A minibinder against a staphylococcal AraC effector-binding domain

The binder covered a patch of a Staphylococcus AraC effector-binding domain-containing protein formed by a histidine-bearing helix, the loop following it, and parts of nearby strands and loops. The structures and outcomes described here were computed, so they are predictions of binding rather than measurements.

Target sequence: MEYQLQQLASLTLVGIKETYENGRQAQQHIAGFWQRCYQEGVIADLQLKNNGDLAGILGLCIPELDGKMSYMIAVTGDNSADIAKYDIITLASSKYMVFEAQGAVPKAVQQKMEEVHHYIHQYQANTVKSAPFFELYQDGDTTSEKYITEIWMPVKG

Starting binder, 68 residues: MTQAELEALFKKKLVKGAKKLSKETGSEFADVFFAFQLYGDPQPNLTPEENLAQADEIIKETFKVYLQ

Here is the predicted structure of the unmutated complex.
């Protein structure tokens, strides 16, 4: 499976986080969460706060110690005055495996994420670490068969 | 059993396996447990016994990768 290795410095993420009992519950609710954020103007507001450290909107999966899963819709941001209504987290510096999902959202991303999970479990289970992993949605036509979503999986080292 | 009870037993197996693998390899428990969770949750189309056997398989396969 093809991927690139990338290093990120520590970044500030600004967004809205929801916590689910497990990955199954998260999968049932994530699409509705995105829809509400669009309908309520949250996505547009987050875009205004995006500082460009990562060029796009993140769909971030945060593993919790008790097996719960948090999901955060976020941008990289600065510690500016007009973010008090949002959840703020620090994304620690880390190395990542970066995979590309080509095709219309969400189907291409869902299929690629399944392939990535199987690949990691089969070949890379000892290289991943318990840290947030994310999808990066850059500006573009998400209905296009040529649209590229990036999948960022944190690794040791 | 209920779905909630199955999920608790499944998680309990993964926690126990992660403690064992962490101790045997010196790896961080959280990293091992995360690797197990990438395999997924109990599936509704499988019996409770089949789901719990899958937890055992997840642990076994992850041990193989760590020890290679």
């Amino acid at each position: 499976m093809e991927y690139q290795l990338q290093q990120l410095a520590s970044l500030t993420l600004v967004g809205i986080k929801e916590t689910y009992e497990n990955g199954r519950q998260a999968q049932q609710h994530i699409a509705g969460f995105w829809q509400r954020c669009y309908q309520e103007g949250v996505i547009a507001d987050l875009q205004l706060k995006n500082n460009g450290d990562l060029a796009g909107i993140l769909g971030l999966c945060i593993p919790e110690l008790d097996g719960k899963m948090s999901y955060m819709i976020a941008v990289t941001g600065d510690n500016s005055a007009d973010i008090a209504k949002y959840d703020i987290i620090t994304l620690a510096s880390s190395k990542y495996m970066v995979f590309e999902a080509q095709g219309a959202v969400p189907k291409a991303v869902q299929q690629k994420m399944e392939e990535v999970h199987h690949y990691i479990h089969q070949y890379q289970a000892n290289t991943v670490k318990s840290a947030p992993f994310f999808e990066l949605y850059q500006d573009g036509d998400t209905t296009s068969e040529k649209y590229i979503t990036e999948i960022w999986m944190p690794v040791k080292g | 059993m209920t779905q909630a009870e199955l999920e608790a037993l499944f998680k309990k197996k993964l926690v126990k396996g992660a403690k064992k693998l962490s101790k045997e390899t010196g790896s961080e428990f959280a990293d091992v447990f995360f690797a197990f969770q990438l395999y997924g949750d109990p599936q509704p189309n499988l019996t409770p016994e089949e789901n719990l056997a899958q937890a055992d398989e997840i642990i076994k396969e992850t041990f193989k990768v760590y020890l290679q």

The binder's second helix laid F34 against target P63, V128, K129, S130 and F133, while its third helix ran alongside target H121, A125 and N126. At the edge, binder E7 formed a salt bridge with target R24.

The first mutant, Y66K, replaced a tyrosine on the binder's third helix that rested against target A125 and N126. It was predicted to impair binding severely, and no reliable bound arrangement emerged. A flexible, charged lysine was probably a poor substitute for a broad ring against this loop.

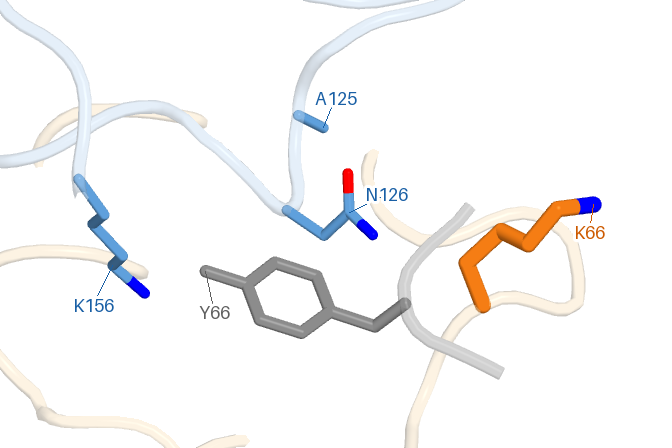
Y66K is shown near target A125, N126 and K156, with the old side chain in gray, the new one in orange and target residues in blue. Each close-up shows one of several predicted models, with close polar atoms joined by dashes; only those that persist from model to model count as bonds in the text.

Y39E and Q43D were made together. Y39, on the second helix, lay against target H121, whereas Q43, in a binder loop, had no lasting contact with the target. The pair was predicted to improve binding and was kept. E39 still touched H121 and added a hydrogen bond to target H118, while D43 stayed unengaged and binder L38 lost contact with target M153. A carboxylate is a plausible partner for histidines, but neither mutation was tested alone.

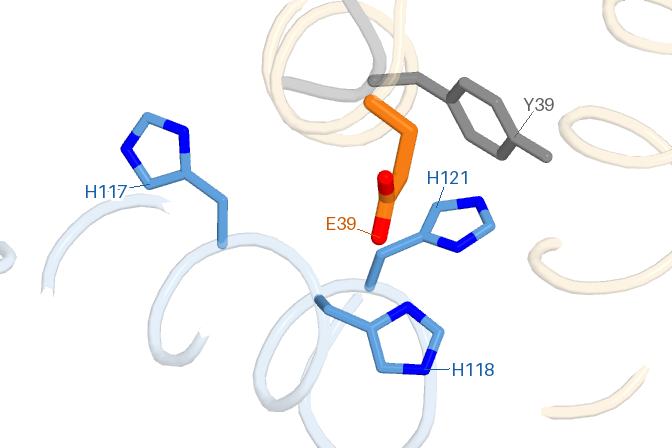
Y39E is shown with target H117, H118 and H121.

D31T altered a second-helix aspartate that touched target K129 and K156 and hydrogen-bonded to the backbone of S130. Predicted binding was greatly impaired relative to the best design so far, and the model could not place the mutant with confidence. Threonine lacks the negative charge that presumably suited this lysine-flanked site.

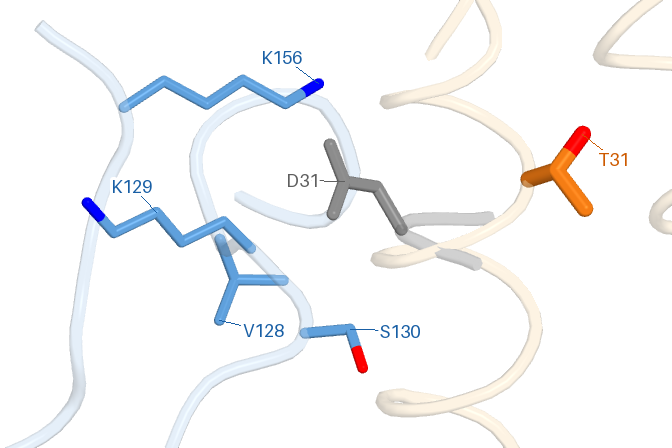
D31T, laid onto the earlier design's pose, is shown with target V128, K129, S130 and K156.

Y66F removed the hydroxyl from Y66, which in the best design so far hydrogen-bonded to target K156 as well as lying on A125 and N126. This was predicted to impair binding. The ring kept its loop contacts, and K156 formed a salt bridge with binder D31, which apparently did not make up for the lost hydrogen bond.

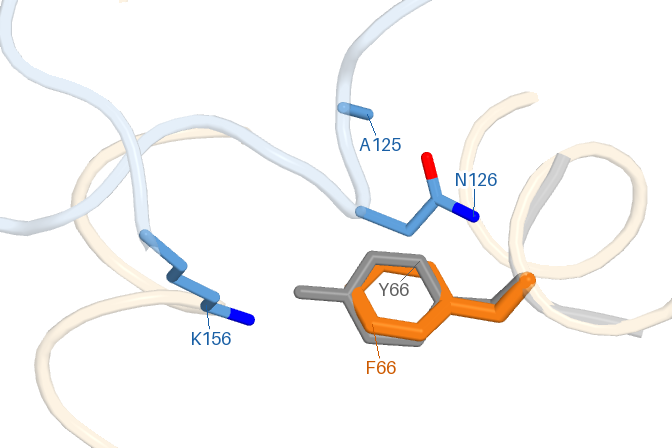
Y66F is shown with target A125, N126 and K156.

In the third helix, T62R exchanged a threonine that hydrogen-bonded to target H121. The mutation was predicted to impair binding sharply and left no dependable model of the complex. Arginine may have been too long for a position so close to the target helix.

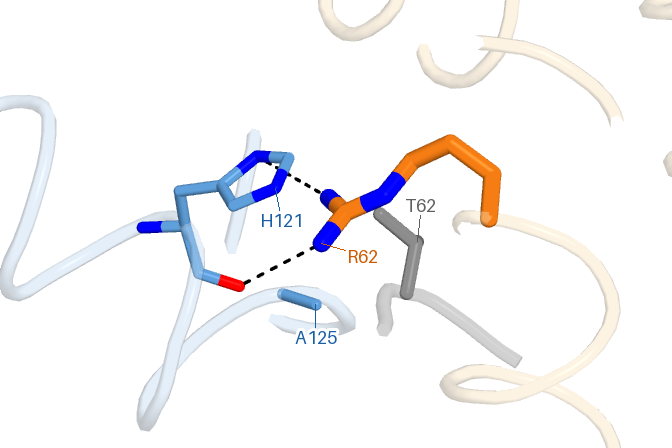
T62R is shown with target H121 and A125.

F36M changed a second-helix phenylalanine that made no consistent contact with the target. A large improvement in binding was predicted, and the mutation was carried forward. M36 only grazed target H121, and binder Y66 gained a hydrogen bond to the backbone of target A125. These small changes hardly explained the gain; methionine may have let the binder's helices settle more favorably.

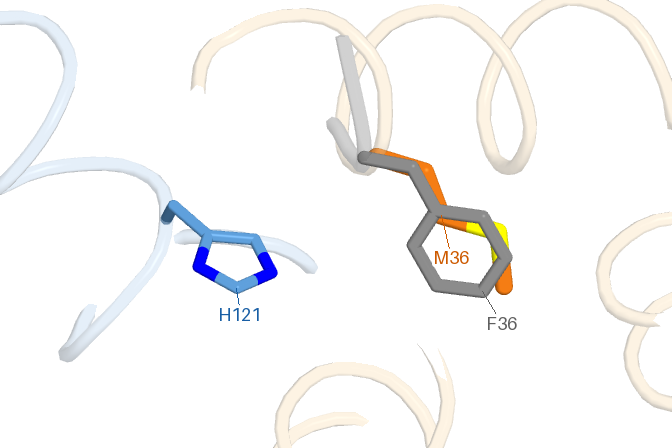
F36M is shown with target H121.

V65A shortened a third-helix valine that sat against target A125 and N126. The model predicted impaired binding. A65 made a hydrogen bond to N126 through its own backbone but lost the valine's packing, suggesting that the loop needed some nonpolar bulk here.

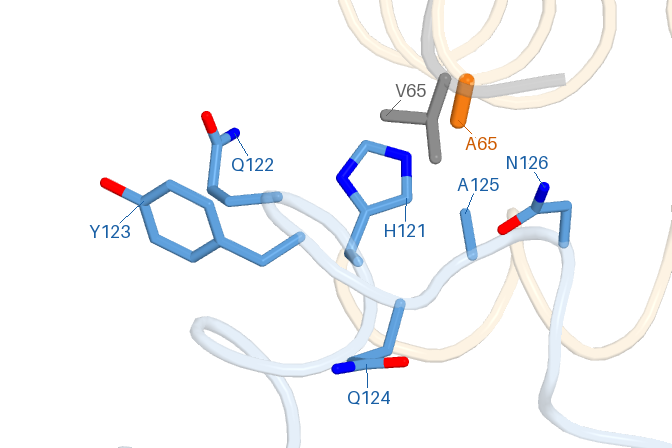
V65A is shown beside target residues H121 through N126.

One turn earlier, E61Q neutralized a glutamate that leaned on target H121. It was predicted to improve binding and joined the best design so far. Q61 touched both H121 and Q122 and hydrogen-bonded to the Q122 backbone, although binder Y66 lost its bond to A125. Backbone carbonyls near the end of a helix are often free to accept hydrogen bonds, which an amide can donate and a carboxylate cannot.

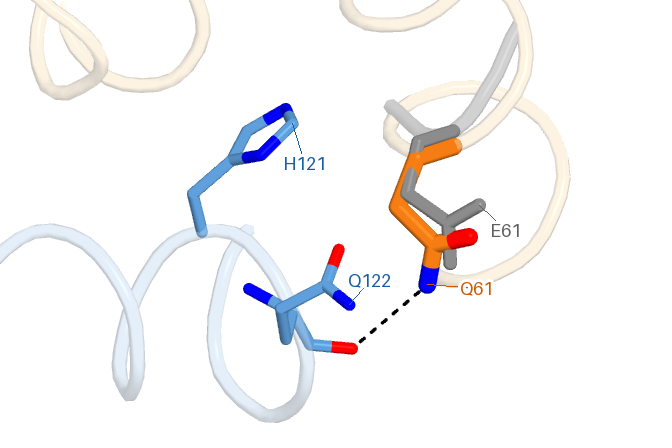
E61Q is shown with target H121 and Q122.

L38V replaced the second-helix leucine nestled against target H117 and I120. Binding was predicted to be much impaired. V38 touched H117 and hydrogen-bonded to it through the binder backbone, but it no longer met I120, and binder E39 stopped packing against target H118. Valine was probably too short to fill the site.

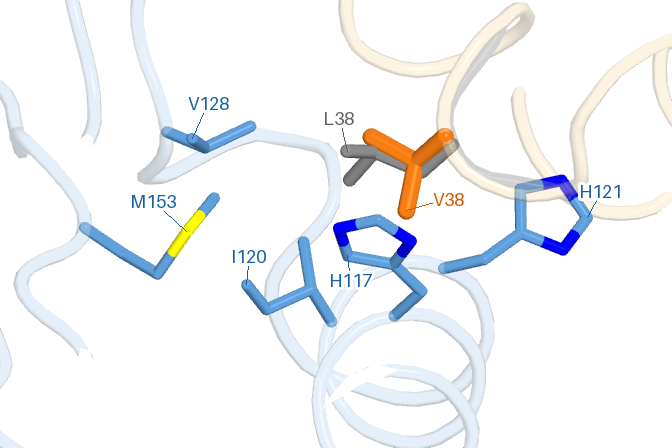
L38V is shown with target H117, I120, H121, V128 and M153.

Another mutant combined Q37Y and E39D in the second helix. Q37 had no regular partner on the target, while E39 by now both touched and hydrogen-bonded to target H118 and H121. Together the mutations were predicted to impair binding heavily. Y37 brushed target G23 and M69, D39 kept its hydrogen bonds but no longer packed on H118, and binder D41 lost its bond to the backbone of target R24. The bulky ring, the shorter acid or both could have been responsible.

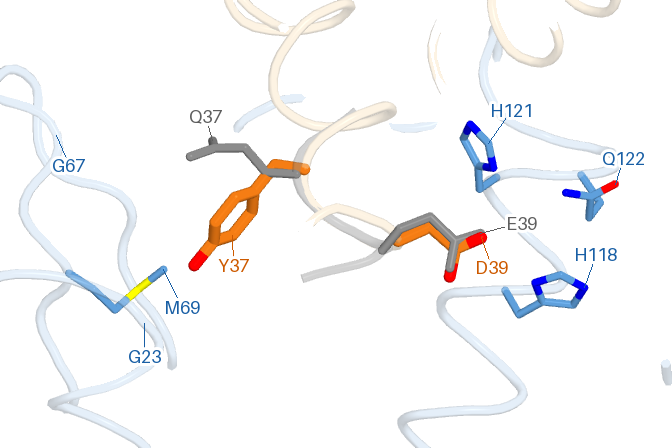
E39D and Q37Y are shown with target G23, G67, M69, H118, H121 and Q122.

L38Q was paired with E39Y, changing both the leucine on target H117 and I120 and the glutamate bonded to H118 and H121. The prediction was a major impairment of binding. Q38 touched and hydrogen-bonded to H117 but left I120, and Y39 lay against H118 and H121 without bonding to either. Nonpolar packing and polar bonds were lost together, so their shares could not be separated.

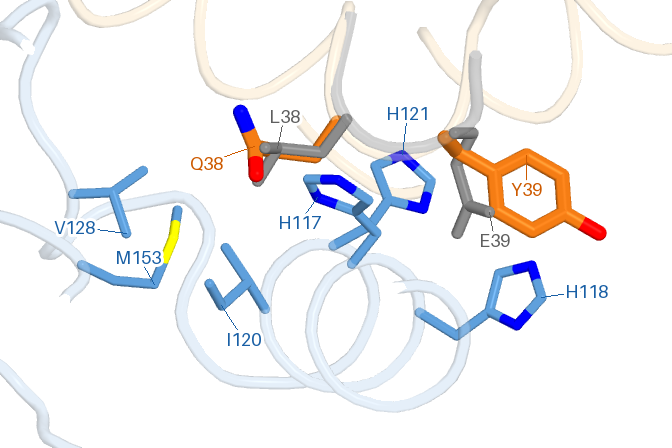
L38Q and E39Y are shown with target H117, H118, I120, H121, V128 and M153.

Y66I put a branched aliphatic side chain in place of the tyrosine that spanned target A125, N126 and K156. It was predicted to impair binding. I66 reached only N126, and K156 again paired with binder D31. With the lysine and phenylalanine mutants, this suggested that both the ring and its hydroxyl were useful.

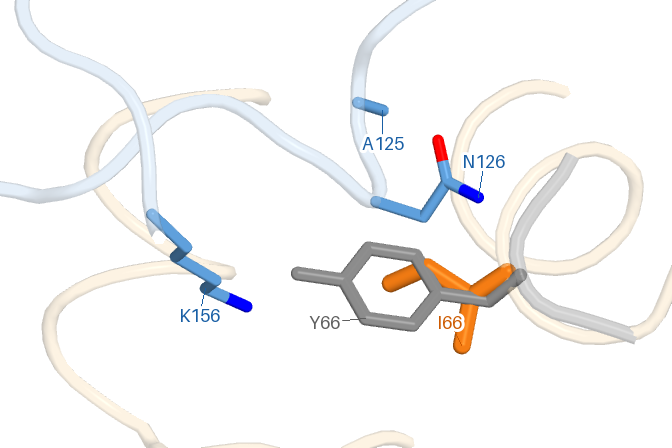
Y66I is shown with target A125, N126 and K156.

L38M substituted methionine for the leucine against target H117 and I120. Predicted binding was impaired, though less than with valine. M38 kept both contacts and also reached target M153, so the contacts alone did not account for the loss. Leucine's branched, less flexible shape may simply have fitted better.

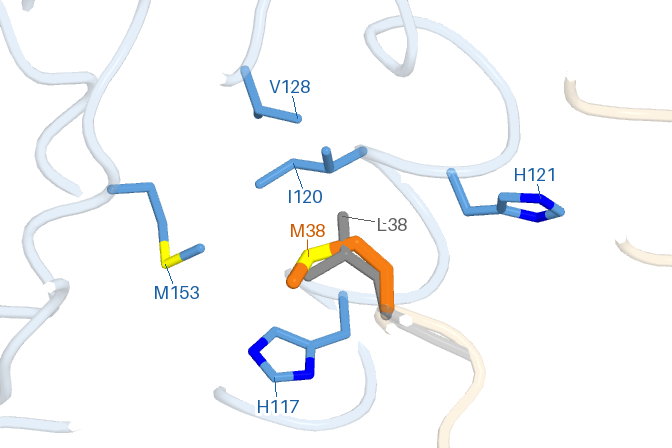
L38M is shown with target H117, I120, H121, V128 and M153.

Q61R introduced a positive charge where glutamine touched target H121 and Q122 and bonded to the Q122 backbone. Predicted binding was essentially unchanged, and Q61 was retained. R61 made the same contacts, consistent with a preference for a hydrogen-bond donor, whether charged or neutral.

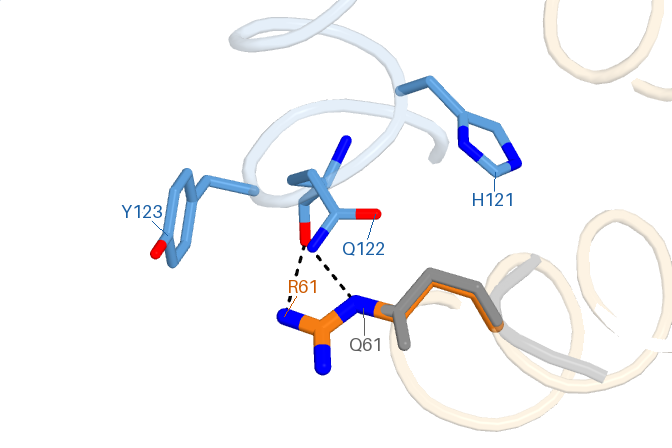
Q61R is shown with target H121, Q122 and Y123.

E24K reversed a charge on the binder's first helix, at a residue with no sustained target contact. It made no appreciable difference to predicted binding and was not adopted. K24 also stayed clear of the target, probably too distant for its charge to matter.

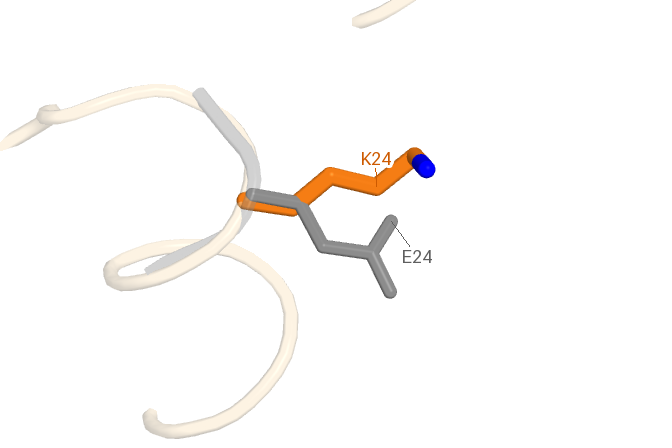
E24K is shown with no target residue close enough to be drawn.

L38A cut the leucine on target H117 and I120 down to a methyl group. This was predicted to impair binding markedly. A38 touched H117 alone, following the pattern at this position: the largest losses came whenever I120 was left uncovered.

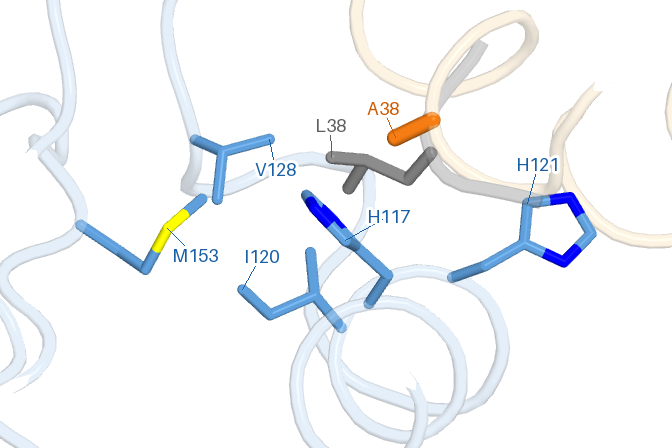
L38A is shown with target H117, I120, H121, V128 and M153.

The best design overall carried F36M, Y39E, Q43D and E61Q. It had a confidently modelled interface and was predicted to bind far better than the starting binder.

Final binder: MTQAELEALFKKKLVKGAKKLSKETGSEFADVFFAMQLEGDPDPNLTPEENLAQADEIIKQTFKVYLQ

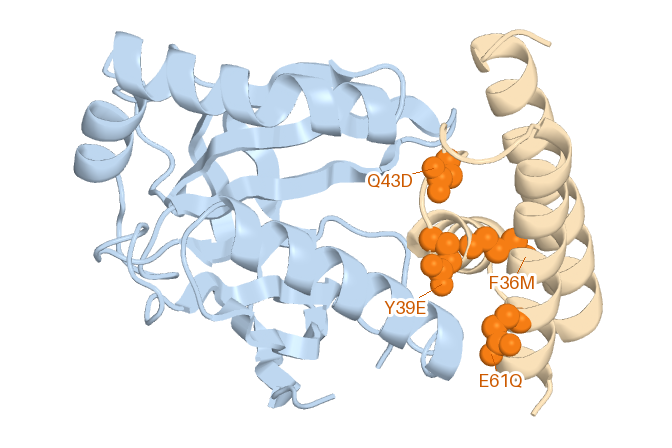
The final complex is shown with the target in pale blue, the binder in pale orange and the side chains that differ from the start as orange spheres.

Against this target, the predictions favored leucine at binder position 38 to cover H117 and I120, aspartate at 31 beside K129 and K156, and valine at 65 and tyrosine at 66 along the A125–N126 loop. Around target H121, they favored a compact threonine at 62, a hydrogen-bond donor at 61 and, less certainly, glutamate at 39. Methionine was preferred to phenylalanine at 36, despite its slight contact. Binder F34 kept its broad nonpolar contact and E7 its salt bridge, but neither was varied. The predictions argued against shortening the side chain at 38 or 65, replacing the acid at 31 with threonine, putting a long basic residue at 62, and giving up the ring or hydroxyl at 66.